The binder covers a shallow, mixed patch built mostly from loops, with strand and helix residues at its edges. Glycines leave backbone exposed there, hydrophobic and aromatic side chains offer packing surfaces, and basic residues add positive charge. The target is a gamma-glutamylcyclotransferase-like protein from the sea urchin Diadema, in a sequence that may be only one of its domains. Every structure and every verdict below was computed; nothing was measured in the laboratory.

Target sequence: MEASADDTFLYFGFGSNLLLERIKLKNPTAVFVDVAFLTNYKLCFGNTIGSRWHGGAASIMESEGDTVWGVVWRLKQTDLPSLDDQEGKDEVYNRLQVTVQSQERVKYTCWTYQMIHLIEELPSPQYLLVIRKGAEQNKLPEDYRKWLYSIPDNGYDGDVEILHALDI

Starting binder sequence: VSGKRPVTEAEMRAAVRELVRILRDEGDEERVVELIREFEREHGVYAAHLNLGQRLKRAVAEAGVDVSVYELFAAALPMLDWN

Modelled complex:
């Protein structure tokens, strides 16, 4: 059953929430809307300590001329507190409103999350796996996907429990 | 307190010095975990994980203290699966 436009909001995911299986773990009402990009931002990673990913978590930062590709999801308004809780709103990430565009230039006004204070650190291989799988699943642009595969990791070879729930 | 209080540079340096002293001189990791929890309650997750944690990681390395700062913070505070 597809969520109605009433009582819903749009969310722009650019990290682990690129993957449908991941976003549905805590946001079961999520419905794919489109693939889109945010201009004058770049994808970055940081803040390993405290993270179940055992590496830098995804964020965005203003960067003239750069672009972040992601997925636009629709969620029920009643899921917003759960999404905020997942992102540690006001302690780890701020929720902000952005306008993103599809390749066909359809514009979407979305909530998204930006880390409040980022200290750059490499992501774990397990975290990048989720991001890369999400990018493949949703067919983000080929050049962007290639770039995602070029991102260095921190070499962590231990267990990341959340992957067990993702069947990947 | 209605919100988390910002930590000053002096307070941060003092916290790092005390935590290193406890680890180096006493080896009391349980006490360090308790102090990290107290720090987070007063100053918030950013100051704890992302500032205190990073500074402590550097300071224990410089002091030659053989401890995993990641594991200390994992023991003290909830682990999160952010973004």
């Amino acid at each position: 059953m597809e969520a109605s436009a009433d009582d819903t909001f749009l969310y722009f995911g650019f990290g682990s929430n690129l993957l449908l299986e991941r976003i549905k773990l805590k946001n079961p009402t999520a419905v794919f809307v489109d693939v889109a990009f945010l201009t004058n931002y770049k994808l970055c990673f940081g803040n390993t300590i405290g993270s179940r990913w055992h590496g830098g978590a995804a964020s965005i930062m203003e960067s003239e001329g750069d672009t972040v590709w992601g997925v636009v999801w629709r969620l029920k308004q009643t899921d917003l507190p759960s999404l905020d809780d997942q992102e540690g709103k006001d302690e780890v990430y701020n929720r902000l409103q952005v306008t993103v565009q599809s390749q066909e230039r359809v514009k979407y006004t979305c909530w998204t999350y930006q880390m409040i204070h980022l200290i750059e650190e490499l992501p774990s291989p397990q975290y990048l796996l989720v991001i890369r799988k999400g990018a493949e699943q949703n067919k983000l642009p080929e050049d962007y996907r290639k770039w995602l595969y070029s991102i260095p990791d921190n070499g962590y070879d231990g267990d990341v429990e959340i992957l067990h729930a993702l069947d990947i | 307190v209605s919100g988390k209080r910002p930590v000053t540079e002096a307070e941060m340096r003092a916290a790092v010095r005390e935590l290193v002293r406890i680890l180096r001189d006493e080896g009391d990791e349980e006490r360090v975990v308790e102090l990290i929890r107290e720090f987070e309650r007063e100053h918030g997750v950013y100051a704890a994980h992302l500032n205190l944690g990073q500074r402590l990681k550097r300071a224990v390395a410089e002091a030659g203290v053989d401890v995993s700062v990641y594991e200390l913070f994992a023991a003290a505070l909830p682990m999160l699966d952010w973004n």

In the starting model, the binder's C-terminal loop did much of the work. Its Met79 packed on target Gly50, Ser51 and Arg52, while Leu80 paired backbone to backbone with Gly50 and Arg52. Asp81 formed a salt bridge with target Arg22, Trp82 packed among Gly50, Ser51, Ala57, Val92 and Tyr93, and Asn83 reached Phe14, Glu87 and Tyr93. Helices 3 and 4 added His49, Leu50, Gln54, Tyr70 and Phe73, largely around target Ile49.

## Candidate 1: positions 80 and 83

Two loop mutations were made: isoleucine in place of Leu80 and histidine in place of Asn83. The pair was predicted to destabilize the complex, so the parent sequence stayed as it was. In the parent, the Asn83 side chain hydrogen-bonded to the backbone of target Ala58. Histidine lacks asparagine's amide and may not have replaced that bond, but the new pose was too uncertain to check, and the two effects cannot be separated.

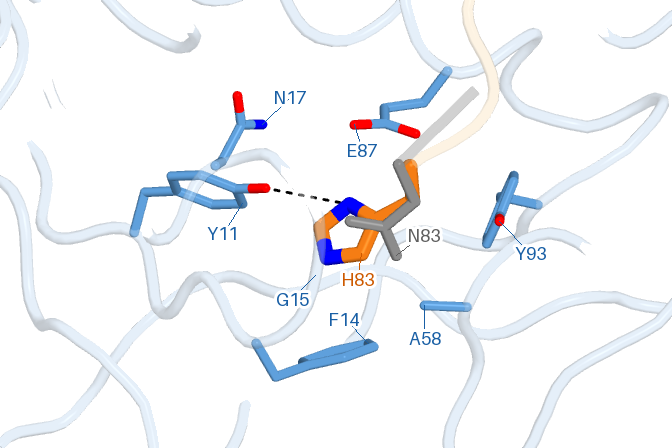
Histidine in place of Asn83 (old side chain gray, new one orange), near the target's Phe14, Ala58, Glu87 and Tyr93 in blue. Only one of the repeated predictions is pictured each time, with dashes for its possible hydrogen bonds; the discussion ignores those that don't recur across predictions.

## Candidate 2: positions 81 and 83

Here glutamine took the place of Asp81 and methionine the place of Asn83. This candidate was expected to be a weaker binder, and neither mutation was kept. Asp81 had made a salt bridge with target Arg22. Glutamine is uncharged and cannot form one, a likely part of the loss, though methionine also removed the amide at 83. The model gave no dependable view of the new contacts.

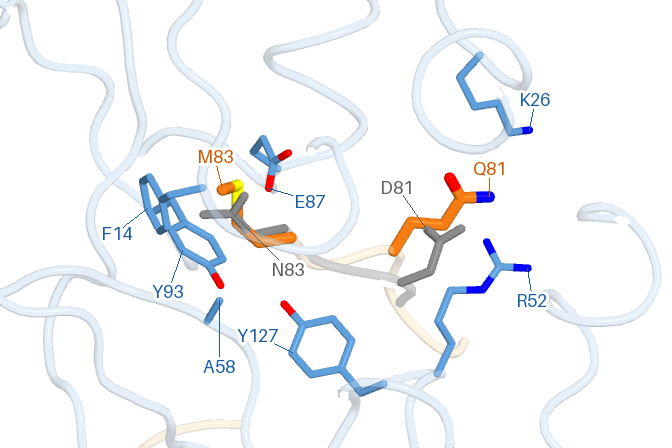
Glutamine in place of Asp81 and methionine in place of Asn83, with the target's Lys26, Arg52, Ala58 and Glu87 among the residues drawn.

## Candidate 3: position 79

A single mutation put alanine in place of Met79, in the C-terminal loop. Predicted binding was weaker, and the parent sequence was retained. Met79 had lain across target Gly50, Ser51 and Arg52. Alanine's much smaller side chain probably covered less of that surface, although the modelled pose was not reliable enough to show what remained.

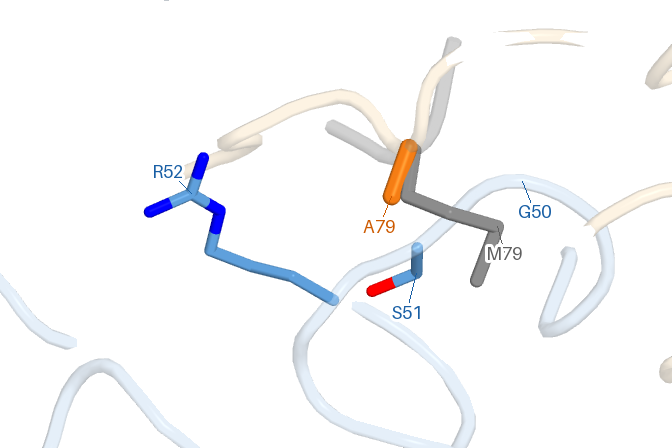
Alanine in place of Met79, beside the target's Gly50, Ser51 and Arg52.

## Candidate 4: positions 49 and 80

Leucine in place of His49, on helix 3, was combined with phenylalanine in place of Leu80, in the loop. Together they were predicted to stabilize the complex, and both passed into the parent sequence. Phe80 kept the backbone pairing with target Gly50 and Arg52. Leu49 made only slight contact with target Ile49, but its neighbor Leu50 now packed on Ile49 and Ile119, and Tyr46 hydrogen-bonded to the Ile49 backbone. Greater hydrophobicity at 49 may have suited this area; which mutation mattered more is unknown.

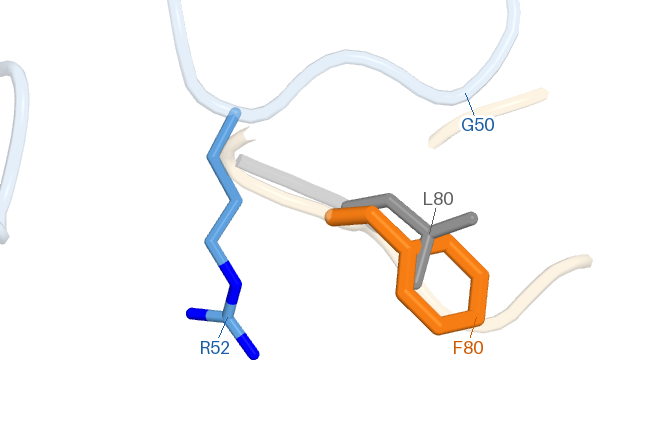
Phenylalanine in place of Leu80, beside the target's Gly50 and Arg52.

## Candidate 5: positions 70, 79 and 83

Three mutations were tested on the new parent: aspartate in place of Tyr70, glutamine in place of Met79 and glutamine in place of Asn83. The trio was predicted to destabilize the complex severely and was dropped. Tyr70, on helix 4, had packed on target Thr48 and His54 and hydrogen-bonded to the Ser51 backbone. Aspartate lost that aromatic surface, and glutamine at 79 gave up a hydrophobic one, either of which may have contributed. No trustworthy pose emerged to apportion the damage.

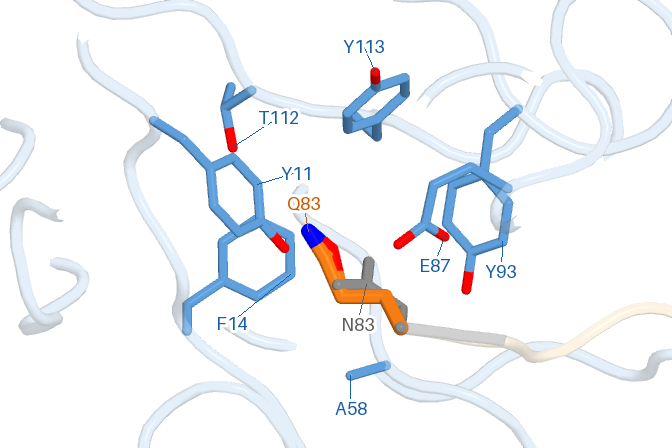
Glutamine in place of Asn83, with the target's Tyr11, Phe14, Glu87, Tyr93 and Tyr113 among the residues drawn.

## Candidate 6: positions 49, 71 and 81

This candidate carried aspartate in place of Leu49, arginine in place of Glu71 and tryptophan in place of Asp81. It was expected to be a far weaker binder, and the parent sequence was unchanged. Asp81 now bridged target Lys26 and packed on Arg52, Trp53 and Ile162. Tryptophan has no negative charge to keep that bridge, while aspartate put a charge beside hydrophobic Ile49. Both are plausible faults, but the new arrangement could not be modelled with confidence.

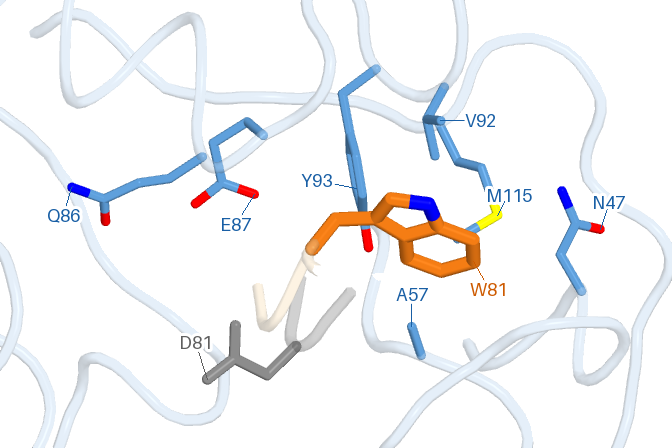
Tryptophan in place of Asp81, with the target's Asn47, Ala57, Glu87, Val92 and Tyr93 among the residues drawn.

## Candidate 7: position 83

Glutamine in place of Asn83 was now tried alone. Predicted binding was essentially unchanged, and the parent sequence kept its asparagine. Gln83 preserved the backbone bonds to target Ser16, Glu87 and Tyr127. Its side chain gained a hydrogen bond to Tyr11 and exchanged the Ala58 backbone for that of Tyr113. Glutamine retains the amide and is slightly longer, which may be why it found substitute partners. Elsewhere, Tyr46 lost its bond to the Ile49 backbone, so gains and losses may have roughly cancelled.

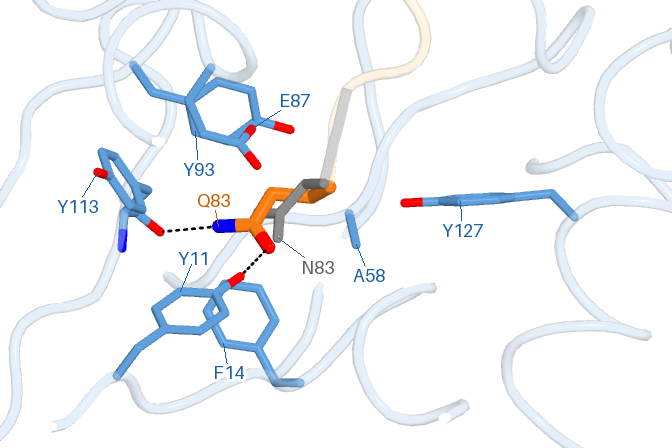
Glutamine in place of Asn83, with the target's Tyr11, Ala58, Glu87 and Tyr113 among the residues drawn.

## Candidate 8: positions 79 and 83

The same glutamine at 83 was paired with glutamine in place of Met79. Predicted binding was much weaker, and neither mutation was carried forward. Since glutamine at 83 alone had been nearly neutral, suspicion falls on position 79, or on the combination. Met79 had packed on target Gly50, Ser51 and Arg52; a polar side chain probably suited that packing role less well. The new contacts themselves were not resolved.

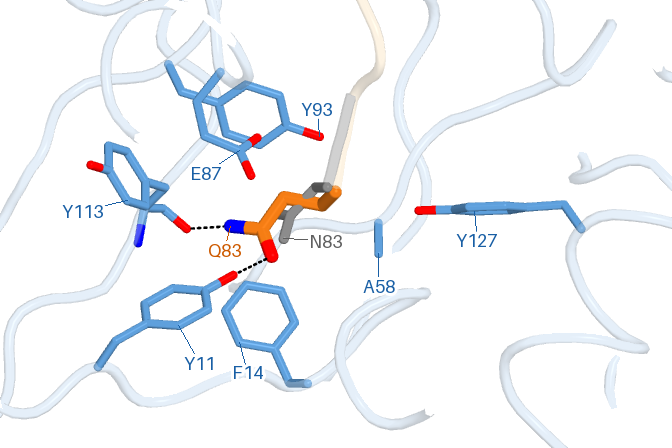
Glutamine in place of Asn83, near the target's Tyr11, Phe14, Tyr93 and Tyr113.

## Candidate 9: positions 46 and 81

Histidine in place of Tyr46, on helix 3, came with leucine in place of Asp81. The complex was predicted to be strongly destabilized, leaving the parent sequence in place. Tyr46 had hydrogen-bonded to the target Ile49 backbone and packed on Glu91 and Val92. Leucine could not supply Asp81's charge for the bridge to Lys26, a probable cost. Without a credible pose, the share owed to histidine stays open.

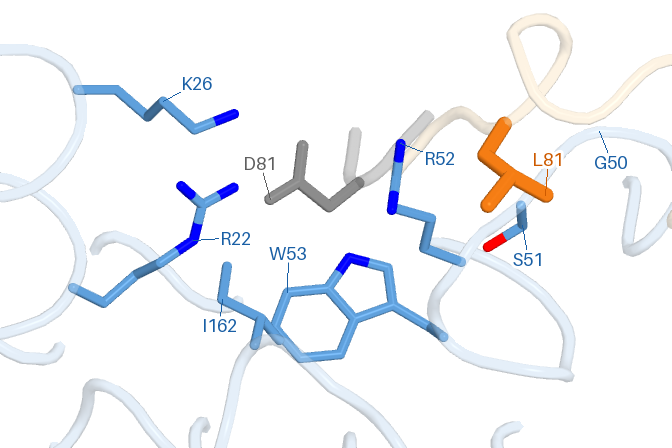
Leucine in place of Asp81, laid onto the earlier design's pose, with the target's Arg22, Lys26, Arg52 and Ile162 among the residues drawn.

## Candidate 10: positions 71 and 83

Histidine in place of Glu71 was joined by serine in place of Asn83. This was expected to be a weaker binder, and both were set aside. Ser83 kept its backbone bonds to target Ser16, Glu87 and Tyr127, and its side chain bonded to Glu87. It lost the packing on Phe14 and the bond to the Ala58 backbone, perhaps because serine is shorter. His71 grazed target Tyr156 instead of His54, so its part in the result is unclear.

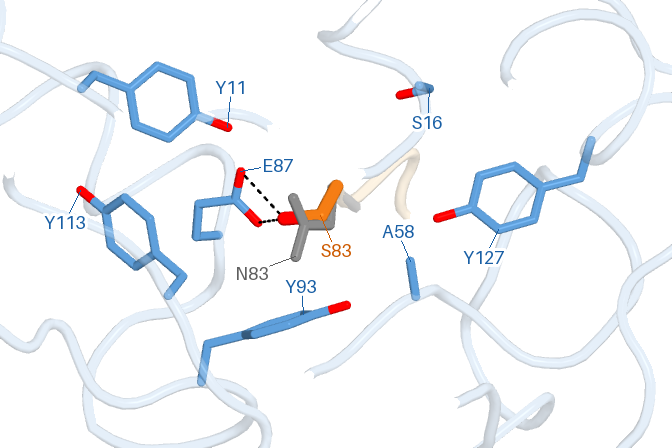
Serine in place of Asn83, with the target's Ser16, Ala58, Glu87 and Tyr93 among the residues drawn.

## Candidate 11: positions 45, 70 and 83

Three mutations came together: serine in place of Val45, asparagine in place of Tyr70 and glutamine in place of Asn83. Predicted binding was stronger, and all three joined the parent sequence. Asn70 kept its packing on target Thr48 but lost contact with His54 and the Ser51 backbone. Meanwhile Glu71 gained a hydrogen bond to His54, and Gln83 bonded to Tyr11 and the Tyr113 backbone. Removing the bulky tyrosine may have made room for Glu71. Ser45 still only grazed Glu91. Glutamine had been neutral alone, so the gain probably needed at least one of the other mutations.

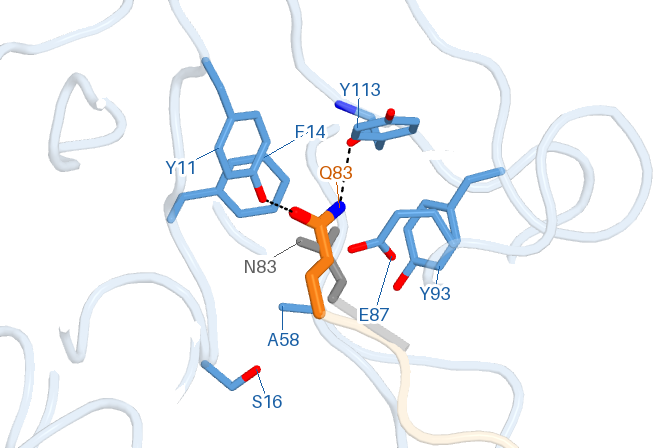
Glutamine in place of Asn83, with the target's Tyr11, Phe14, Glu87 and Tyr113 among the residues drawn.

## Candidate 12: position 79

Glutamine in place of Met79 now stood alone. It was predicted to destabilize the complex severely, so methionine remained in the parent sequence. Gln79 packed only on target Arg52, losing Gly50 and Ser51, and Phe80 lost its backbone bond with Gly50. Asn70 gained bonds to the backbones of Gly50 and Ser51, evidently without compensating. Glutamine's polarity probably made it a poorer packing partner here than methionine.

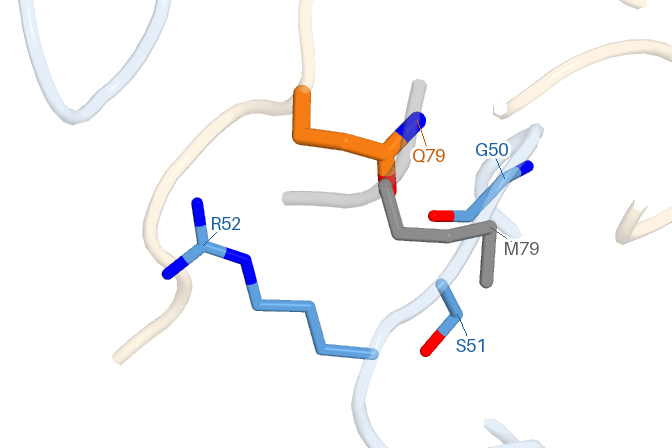
Glutamine in place of Met79, beside the target's Gly50, Ser51 and Arg52.

## Candidate 13: positions 54 and 79

Methionine in place of Gln54, on helix 3, accompanied tyrosine in place of Met79. The pair was expected to bind far more weakly, and the parent sequence stood. Met54 still packed on target Ile119, but Tyr79 had only a slight touch on Arg52. Phe80 lost its backbone bond with Gly50, and Trp82 lost its packing there. Tyrosine's rigid ring may have fitted less well than flexible methionine, though the mutations were not separated.

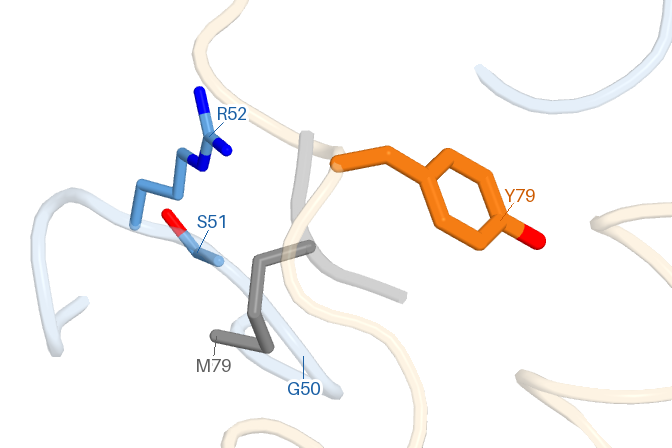
Tyrosine in place of Met79, beside the target's Gly50, Ser51 and Arg52.

## Candidate 14: position 77

One mutation placed isoleucine in place of Leu77, at the start of the C-terminal loop. It was predicted to stabilize the complex and entered the parent sequence. Leu77 had made no steady contact; Ile77 lightly touched target Ile49 and Gly50. Asp81 also gained a salt bridge with Arg52. The two side chains are equally hydrophobic in broad terms, so a small change in shape may be responsible, but these contacts only partly explain the gain.

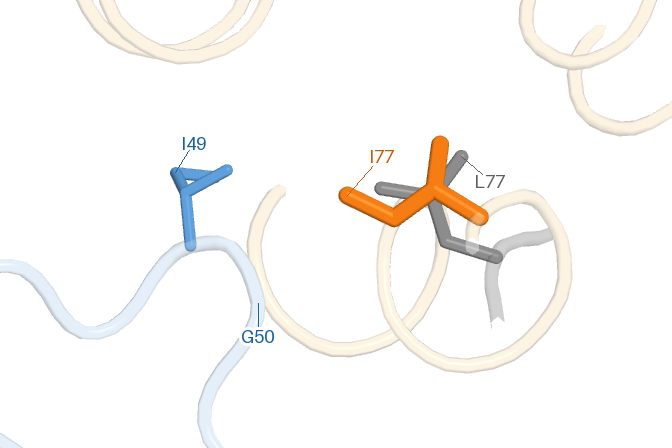
Isoleucine in place of Leu77, beside the target's Ile49 and Gly50.

## Candidate 15: positions 73 and 78

Leucine in place of Phe73, on helix 4, was tested with threonine in place of Pro78, in the loop. Predicted binding was much weaker, and neither was adopted. Yet Leu73 still packed on target Ile49, and Thr78 still brushed Gly50, as their predecessors had. The listed contacts do not explain the drop. Loss of the larger aromatic surface at 73 is one possibility.

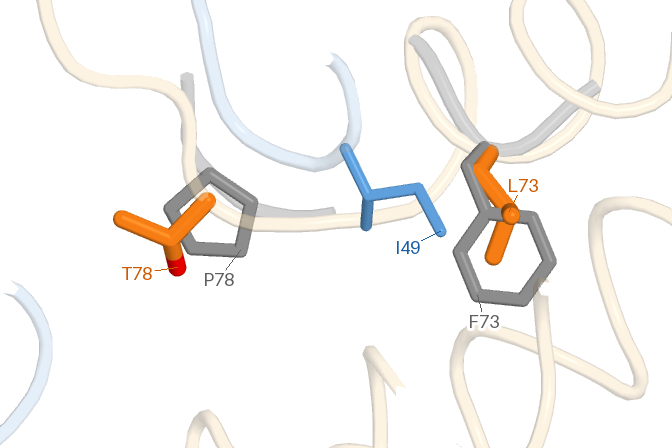
Leucine in place of Phe73 and threonine in place of Pro78, near the target's Ile49.

## Candidate 16: position 49

Phenylalanine in place of Leu49 was tried alone on helix 3. The complex was predicted to be less stable, and leucine was kept. Phe49 touched target Ile49 as lightly as before. Farther away, Trp82 lost its backbone bond to Arg22 and Gln83 its bond to Tyr11. The bulkier ring may have disturbed the fit, but how it reached those positions is not evident.

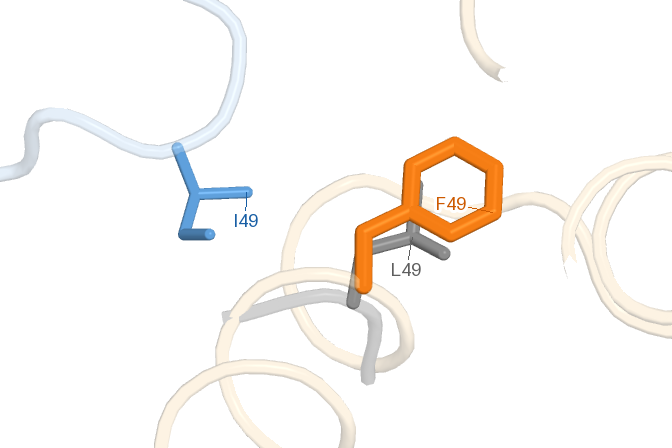
Phenylalanine in place of Leu49, beside the target's Ile49.

## Candidate 17: positions 71, 79 and 80

The mutations were glutamine in place of Glu71, histidine in place of Met79 and leucine in place of Phe80. They were predicted to destabilize the complex strongly, and none was retained. Glu71 had hydrogen-bonded to target His54, while Met79 packed on Gly50, Ser51 and Arg52. Histidine is more polar than methionine and may have packed less favorably. No secure pose was available to divide the loss among the three.

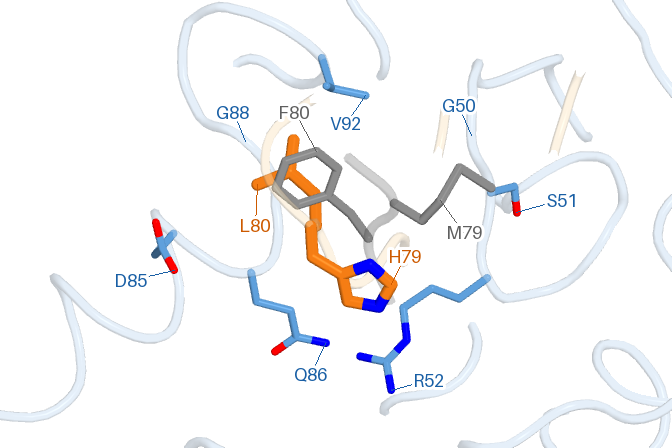
Histidine in place of Met79 and leucine in place of Phe80, with the target's Gly50, Ser51, Arg52 and Val92 among the residues drawn.

## Candidate 18: positions 80, 81 and 83

Tyrosine in place of Phe80, serine in place of Asp81 and arginine in place of Gln83 were combined. The result was expected to be a much weaker binder, and the parent sequence did not change. Asp81 had bridged both target Lys26 and Arg52. Serine, being uncharged, could keep neither bridge, a likely contributor. Arginine also removed the amide at 83, but the uncertain pose leaves the individual costs unknown.

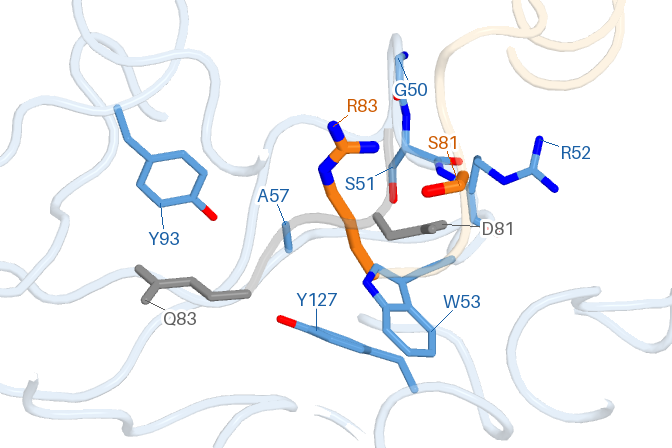
Serine in place of Asp81 and arginine in place of Gln83, laid onto the earlier design's pose, with the target's Arg52, Trp53, Tyr93 and Tyr127 among the residues drawn.

## What this target wants from a binder

The overall best was the parent sequence left by candidate 14. It carried Ser45, Leu49, Asn70, Ile77, Phe80 and Gln83, and was predicted to bind much more strongly than the starting design.

Final binder sequence: VSGKRPVTEAEMRAAVRELVRILRDEGDEERVVELIREFEREHGSYAALLNLGQRLKRAVAEAGVDVSVNELFAAAIPMFDWQ

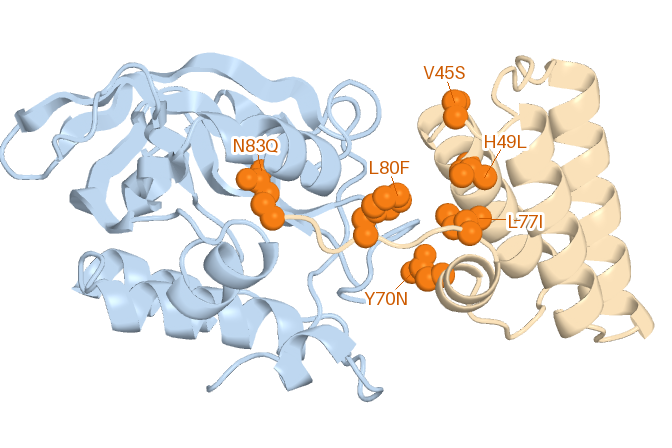
The whole final complex, with the target pale blue, the binder pale orange and the side chains that differ from the start shown as orange spheres.

The predictions favor a C-terminal loop that runs along target Gly50 to Arg52 and ends near Tyr11, Glu87 and Tyr113. Position 79 gives the clearest lesson: keep methionine, because alanine and glutamine each weakened predicted binding alone. Position 81 appears to want a negative charge facing Lys26 and Arg52; every uncharged replacement accompanied a loss, though always alongside other mutations. At 83, asparagine and glutamine were nearly equivalent when compared directly, while histidine, methionine, serine and arginine appeared only in weaker combinations. Trp82 was never varied, but it packed broadly in the final model.

On the helices, leucine at 49 is favored over phenylalanine, and aspartate there is best avoided, with less certainty. Phe73 and Tyr46 are prudent to keep, since their replacements appeared only in much weaker pairs. Glu71 is likewise worth keeping for its bond to His54. Asparagine at 70 and phenylalanine at 80 belonged to favorable combinations, so their separate value is unproven. Isoleucine at 77 did help alone, a reminder that a residue with slight contacts can still matter.